A minibinder against small ribosomal subunit protein uS11

The surface that this binder covered on small ribosomal subunit protein uS11 ran from a set of strands bearing an exposed tryptophan, across a loop with a leucine, to a short helix presenting a phenylalanine. Polar side chains and backbone groups lined this largely hydrophobic strip. All the structures and binding effects described here came from computation, and none from measurement.

The target had this sequence: MAKEIKKTLNTGRIYITASFNNTLVTITDQNGQVMFWGSTGLSGFKGARKSTPYAATTAIENAVKKAKEAGLTSVQVFIKGPGAGRDAVLGVVRSQGLKVTSLADISPMAHNGPRPSKRRKGK

The starting binder, 82 residues long, had this one: SEQEELKEKIRKFAERALKELKKTGDKKKAKRSLRRIKRMAKKLDLSEEDREDLNKLLDIGIKSKYSAPIEQMFEFIIEVLQ

Backbone model:
Amino acid sequence: MAKEIKKTLNTGRIYITASFNNTLVTITDQNGQVMFWGSTGLSGFKGARKSTPYAATTAIENAVKKAKEAGLTSVQVFIKGPGAGRDAVLGVVRSQGLKVTSLADISPMAHNGPRPSKRRKGK
Amino acid sequence: SEQEELKEKIRKFAERALKELKKTGDKKKAKRSLRRIKRMAKKLDLSEEDREDLNKLLDIGIKSKYSAPIEQMFEFIIEVLQ
Repeated sequence: MAKEIKKTLNTGRIYITASFNNTLVTITDQNGQVMFWGSTGLSGFKGARKSTPYAATTAIENAVKKAKEAGLTSVQVFIKGPGAGRDAVLGVVRSQGLKVTSLADISPMAHNGPRPSKRRKGK
Repeated sequence: SEQEELKEKIRKFAERALKELKKTGDKKKAKRSLRRIKRMAKKLDLSEEDREDLNKLLDIGIKSKYSAPIEQMFEFIIEVLQ
């Protein structure tokens, strides 16, 4: 019985870390405690998948499916990194019927090179 | 080989720990099993990136408040070391 987790995961958070080699998805409660997760694996292991869009989609789908079974209905989504899983997350969340209450890119923005912040775009 | 024997030892240990967790629900014991797996895995020949990733994943299970992430960690280990 999933009595331990019933009524505790109505609203949660999804974190996607999409590195070049792997995609990691974690699904947390509102306190940041991980309840479910998924990964495309480790690049050096035989049983691992590459961080392809398909493998990332599968890992995200499996984790989200488990969270839905535990009662998840709405999520904040946080995405980090440039990997293939970055594009997959919204497709999966929509296809699974979750309400996305916010979406944030938390990737580091530090690059070598100045980038002026402007509001005007040449009018 | 020594690396293949180690992988097999870790995989079988994870299989037993998963069965026990599903049967008893004892998260504390399961986390101890994950810590033991983490120690055994230090002897695996891994790239620095894979070692960092493996350690991050194991810590998800070791620090978990819930049984589900721990079960998923054992399943992951069994799958990747087959």

The binder's third helix lay along the target's Trp37 and Leu42, with its acidic residues reaching Asn21, Asn22 and Ser43. Its fourth helix ran from the target's Val34 and Met35, past Trp37, to Phe45. Each variant was made from the best design so far and compared with it.

The first variant, Q72R in the fourth helix, came out ahead in the prediction and became the best design so far. Glutamine had rested against the target's Trp37 and hydrogen-bonded to its backbone. Arginine kept the contact without the bond, while the binder's Lys7 gained a contact with the target's Phe45. A long, positively charged side chain often suits an aromatic ring, which may explain the gain.

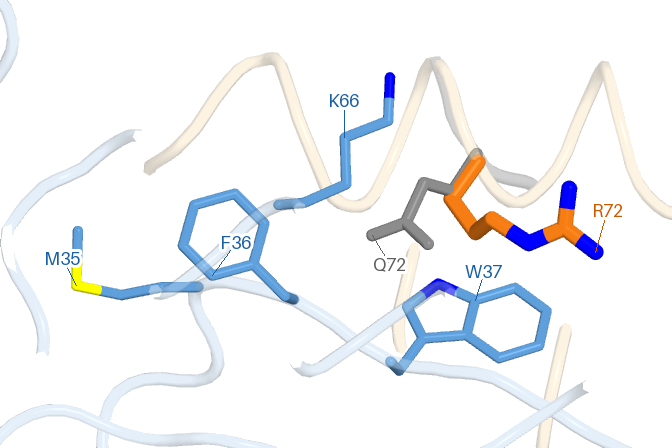
Q72R is shown near the target's Met35, Phe36 and Trp37, with the old side chain gray, the new one orange and target residues blue. Throughout, dashed lines are the polar contacts of just the one model drawn; only those that persist from model to model count as bonds in the text.

P69Y, near the start of the same helix, was expected to be a far weaker binder. Proline had fitted against the target's Val34 and Met35 and made a backbone hydrogen bond to Trp37. With tyrosine, the binder could not be placed reliably, perhaps because the large ring did not fit so close to the strand.

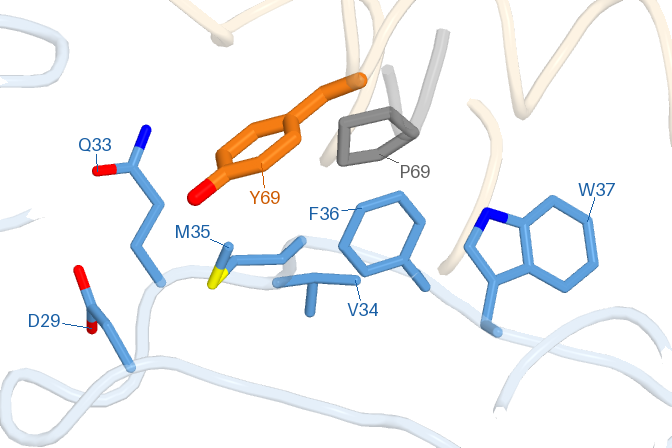
P69Y is shown with the target's Val34, Met35, Phe36 and Trp37.

Y66I, in the loop between the two helices, left the prediction about level and was not kept. Isoleucine preserved the contact with the target's Met35 but could not make tyrosine's hydrogen bond to Asp29. Contacts elsewhere with the target's Ser43, Leu24 and Gln33 also disappeared, so these interactions seemed dispensable here.

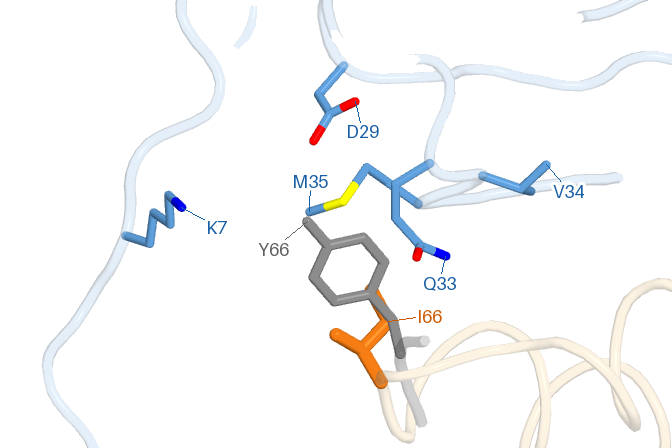
Y66I is shown with the target's Asp29, Gln33 and Met35.

R72V fell far behind in the prediction. Where arginine had lain against the target's Trp37, valine left the complex without a dependable arrangement. Both glutamine and arginine are long and sit comfortably in helices, so the short, branched valine may have cost both reach and helix stability.

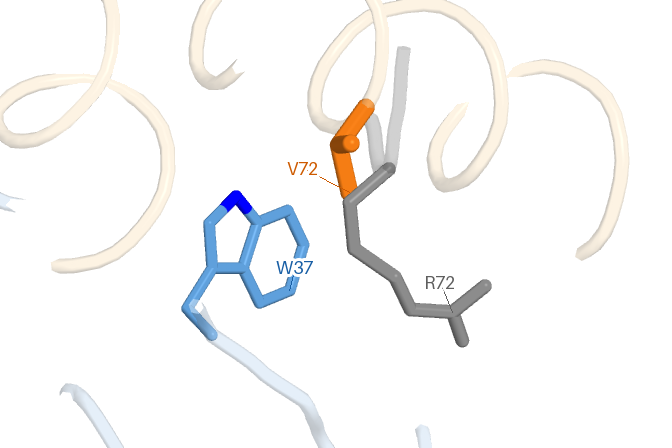
R72V is shown beside the target's Trp37.

With P69M, the expectation was a much weaker binder. Methionine still touched the target's Val34 and Met35, but the backbone hydrogen bond to Trp37 was gone, as was the contact between the binder's Ile60 and the target's Leu24. New hydrogen bonds elsewhere, to the target's Asn22 and Ser19, did not compensate. Proline probably supplied a backbone shape that hydrophobic bulk could not replace.

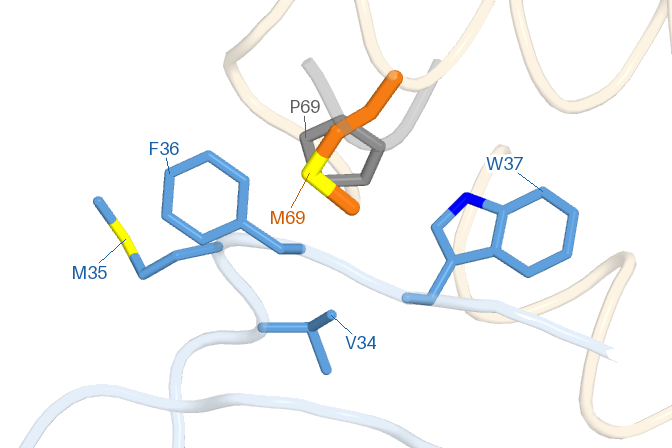
P69M is shown with the target's Val34, Met35 and Trp37.

A68S, one position earlier in the fourth helix, was expected to be a stronger binder and was carried forward with Q72R. Alanine had only grazed the target's Met35. Serine hydrogen-bonded to that residue's backbone and touched Phe36, although contacts elsewhere with the target's Ser43 and Leu24 were lost. A small polar residue apparently made use of an available backbone partner on the strand.

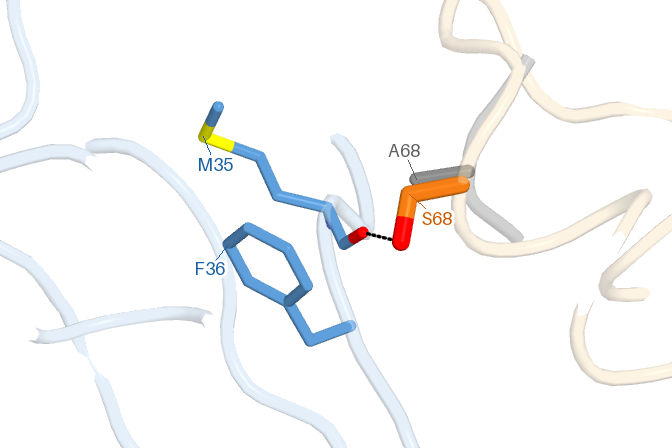
A68S is shown with the target's Met35 and Phe36.

D50W, in the third helix, came out far behind in the prediction. Aspartate had touched the target's Leu42 and hydrogen-bonded to the backbone of Gly44, whereas tryptophan gave no trustworthy binding arrangement. The first turn of a helix exposes backbone amides that suit a carboxylate, and a bulky ring was probably a poor substitute at the start of this target helix.

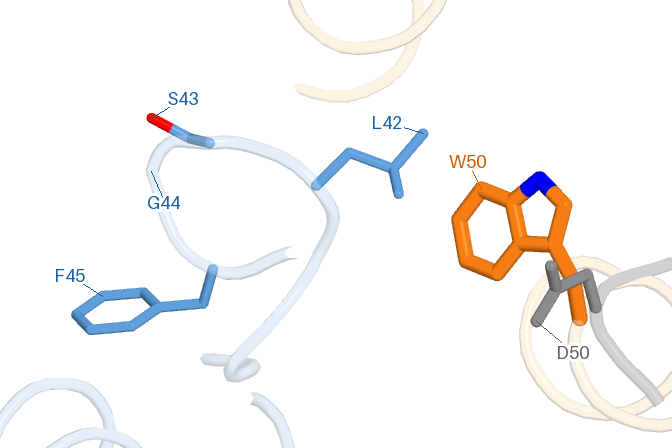
D50W is shown with the target's Leu42, Ser43, Gly44 and Phe45.

Next door, E49S made little difference to predicted binding, and glutamate stayed. It had hydrogen-bonded to the target's Asn21, which the shorter serine scarcely reached. The binder's Asp53 also lost its bond to the target's Asn22, while Leu57 regained contact with the target's Leu24. These polar bonds may have added little because water could replace them.

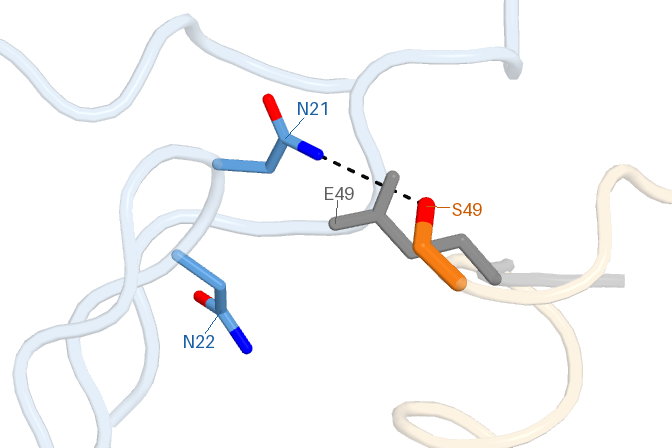
E49S is shown with the target's Asn21 and Asn22.

F76R, in the fourth helix, moved ahead in the prediction and joined Q72R and A68S in the best design so far. Phenylalanine had covered the target's Trp37, Gly41 and Leu42. Arginine stayed against Trp37 and hydrogen-bonded to the backbone of Gly41. The binder's Leu57 picked up the contact with Leu42, and its Lys7 left the target's Phe45. Arginine seemed to suit this boundary, where an aromatic ring lay beside exposed loop backbone.

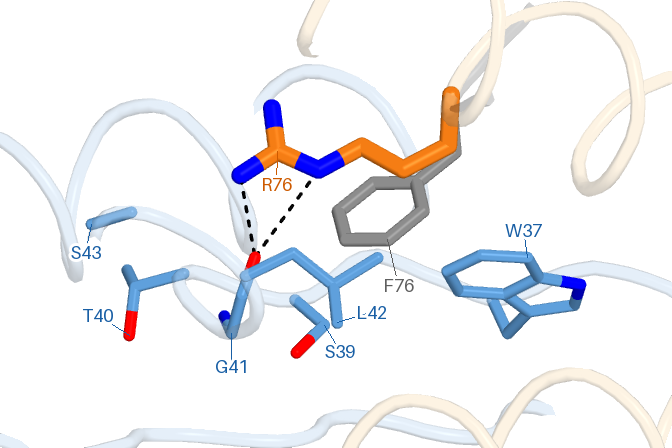
F76R is shown with the target's Trp37, Gly41 and Leu42.

L81M, near the binder's C-terminus, was predicted to bind about as well and was not adopted. Leucine and methionine both leaned on the target's Phe45, suggesting that either hydrophobic shape could serve there.

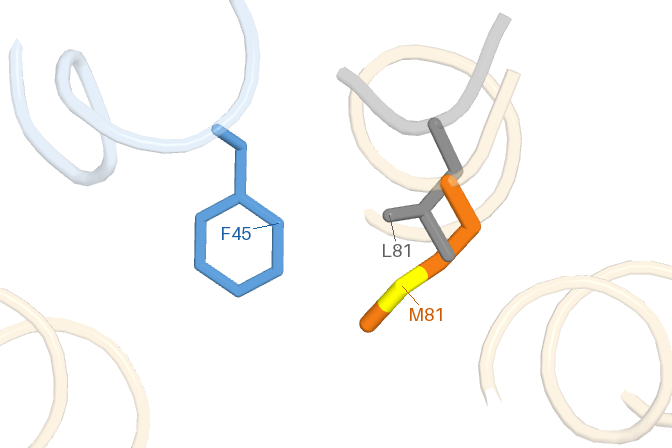
L81M is shown beside the target's Phe45.

L54H, in the third helix, was expected to be a weaker binder. Leucine had touched the target's Leu42. Histidine kept that contact, reached Gly44 and Phe45, and hydrogen-bonded to the Gly44 backbone. Other contacts shifted, and the binder's Leu57 left the target's Trp37. That rearrangement, or the cost of burying a polar ring, may have outweighed the added interactions.

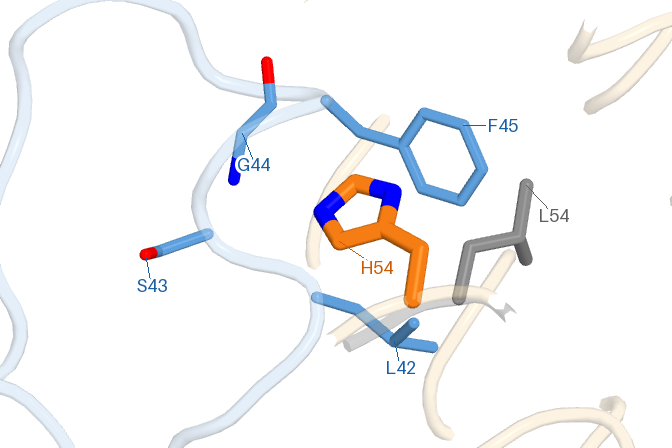
L54H is shown with the target's Leu42, Gly44 and Phe45.

One turn along, L57W dropped far behind in the prediction. Tryptophan retained leucine's contacts with the target's Trp37, Ser39 and Leu42 and added Gly41, while the binder's Ser68 lost touch with the target's Phe36. Crowding was possible, but the contacts alone did not explain so large a drop.

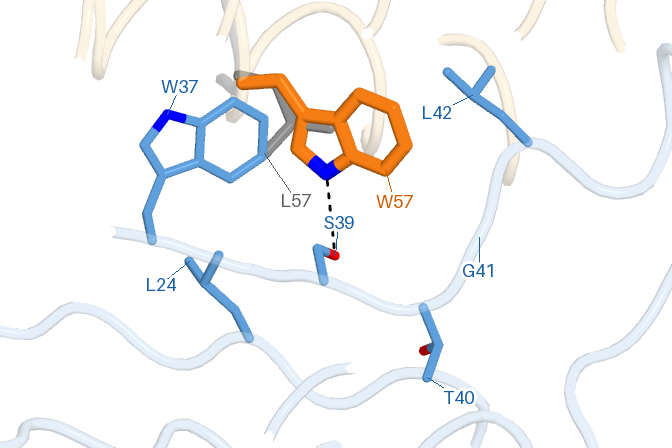
L57W is shown with the target's Trp37, Ser39, Gly41 and Leu42.

For S64A, in the connecting loop, the prediction was essentially unchanged, and serine remained. It had merely brushed the target's Val34, and alanine made no lasting contact. The binder's Ile60 also lost its contact with Val34, apparently at little cost.

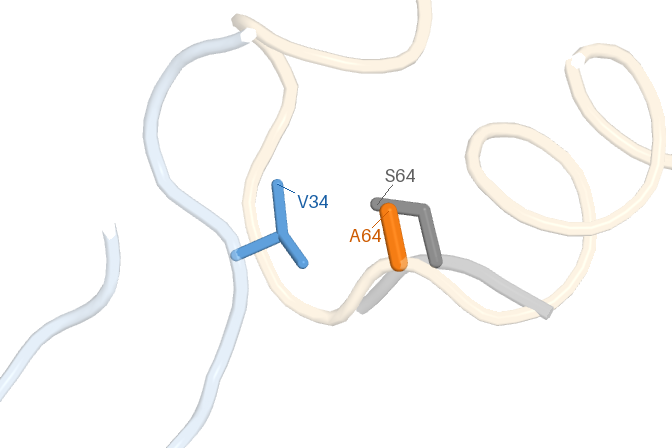
S64A is shown beside the target's Val34.

M73Q, in the fourth helix, was expected to be a far weaker binder. Methionine had pressed against the target's Trp37, and with glutamine no reliable complex emerged. The two side chains are similar in length, so the polar amide was a likelier problem than size.

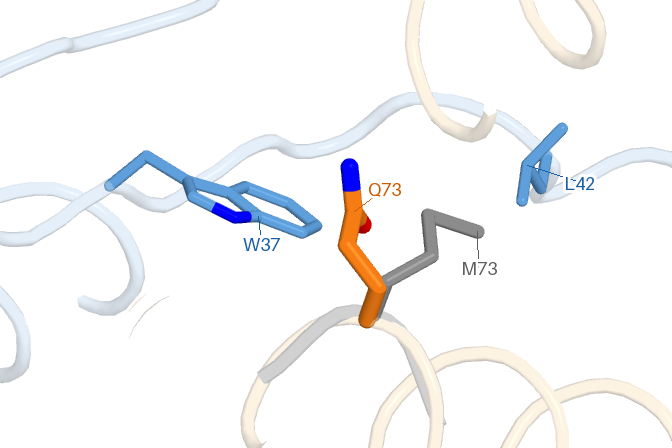
M73Q is overlaid on the earlier design's pose, with the target's Trp37 and Leu42.

M73R also came out far behind in the prediction. Replacing the methionine beside the target's Trp37 again left the binder's placement uncertain. Arginine had been favored next to that same ring at binder positions 72 and 76, so position 73 probably occupied a more sheltered spot that called for a nonpolar side chain.

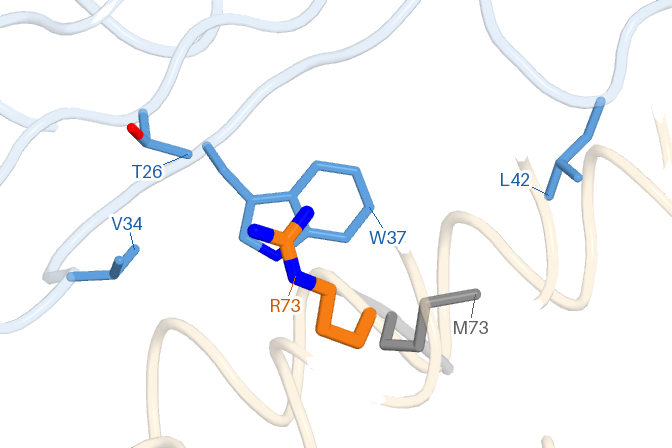
M73R is overlaid on the earlier design's pose, with the target's Thr26, Val34, Trp37 and Leu42.

I60R, in the third helix, gave a design expected to be a much weaker binder. Isoleucine had nestled among the target's Leu24, Val34 and Trp37, while the arginine variant had no well-defined position on the target. A long, charged side chain was presumably hard to accommodate in that hydrophobic cluster.

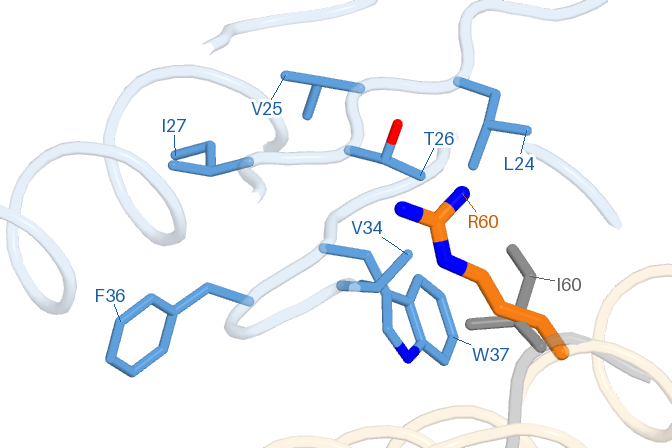
I60R is overlaid on the earlier design's pose, with the target's Leu24, Val34 and Trp37.

P69M, now in a design that also carried A68S and F76R, again fell far behind in the prediction. Proline had still held the target's Val34, Met35 and Trp37, and this time methionine yielded no convincing arrangement. The mutations added in between did not seem to have eased the dependence on proline's compact, rigid shape.

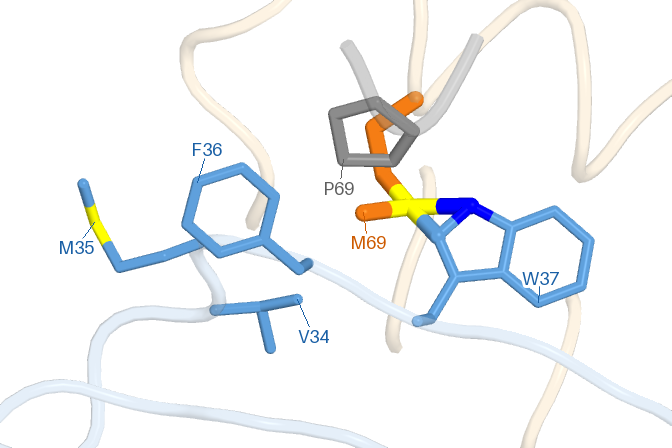
P69M is shown with the target's Val34, Met35, Phe36 and Trp37.

L54V came out behind in the prediction. Valine touched the target's Phe45 instead of Leu42, while neighboring binder residues gained contacts with the target's Gly44, Leu24 and Gly41. Taken with histidine, this suggested that position 54 benefited from both the reach and the nonpolar character of leucine.

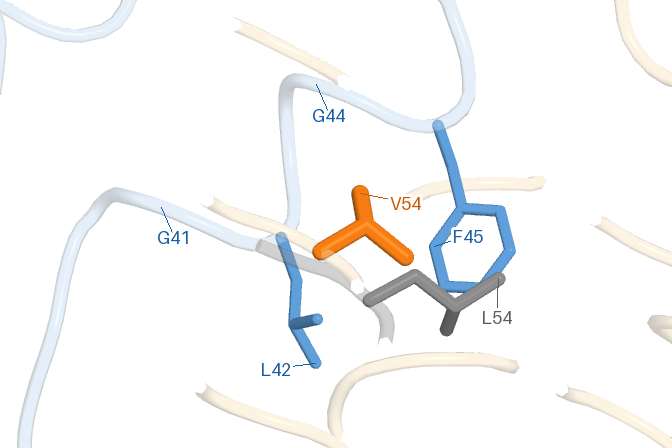
L54V is shown with the target's Gly41, Leu42, Gly44 and Phe45.

The best design overall was Q72R/A68S/F76R. It was expected to be a far stronger binder than the starting design, and its interface was predicted with confidence.

Its sequence was: SEQEELKEKIRKFAERALKELKKTGDKKKAKRSLRRIKRMAKKLDLSEEDREDLNKLLDIGIKSKYSSPIERMFERIIEVLQ

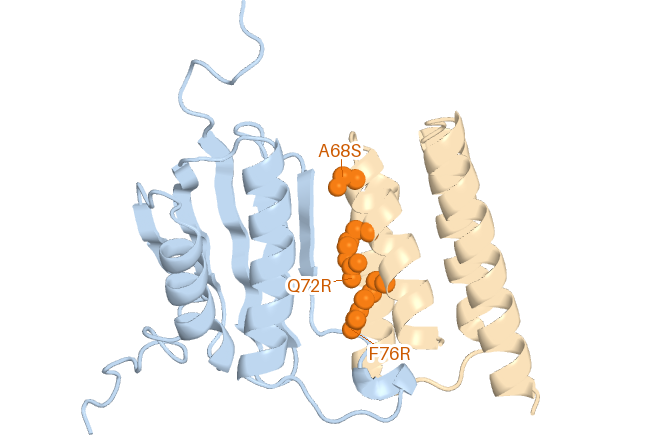
The whole final complex is shown with the target pale blue, the binder pale orange and the side chains of Q72R/A68S/F76R as orange spheres.

The predictions favored a closely fitted hydrophobic core around the target's Trp37 and Leu42, supplied by the binder's Leu54, Leu57, Ile60 and Met73, with Pro69 against the strand. Around that core, they favored polar residues that could reach the target's backbone: a small serine at 68 for Met35, aspartate at 50 for Gly44, and a long arginine at 76 for Gly41. Arginine was also preferred at 72, alongside the target's Trp37. Binder positions 49, 64, 66 and 81 each tolerated the one substitution tried. The changes to avoid, according to the predictions, were polar or charged side chains in the core, tryptophan's bulk at 50 or 57, shortening to valine at 54 or 72, and replacing the proline at 69.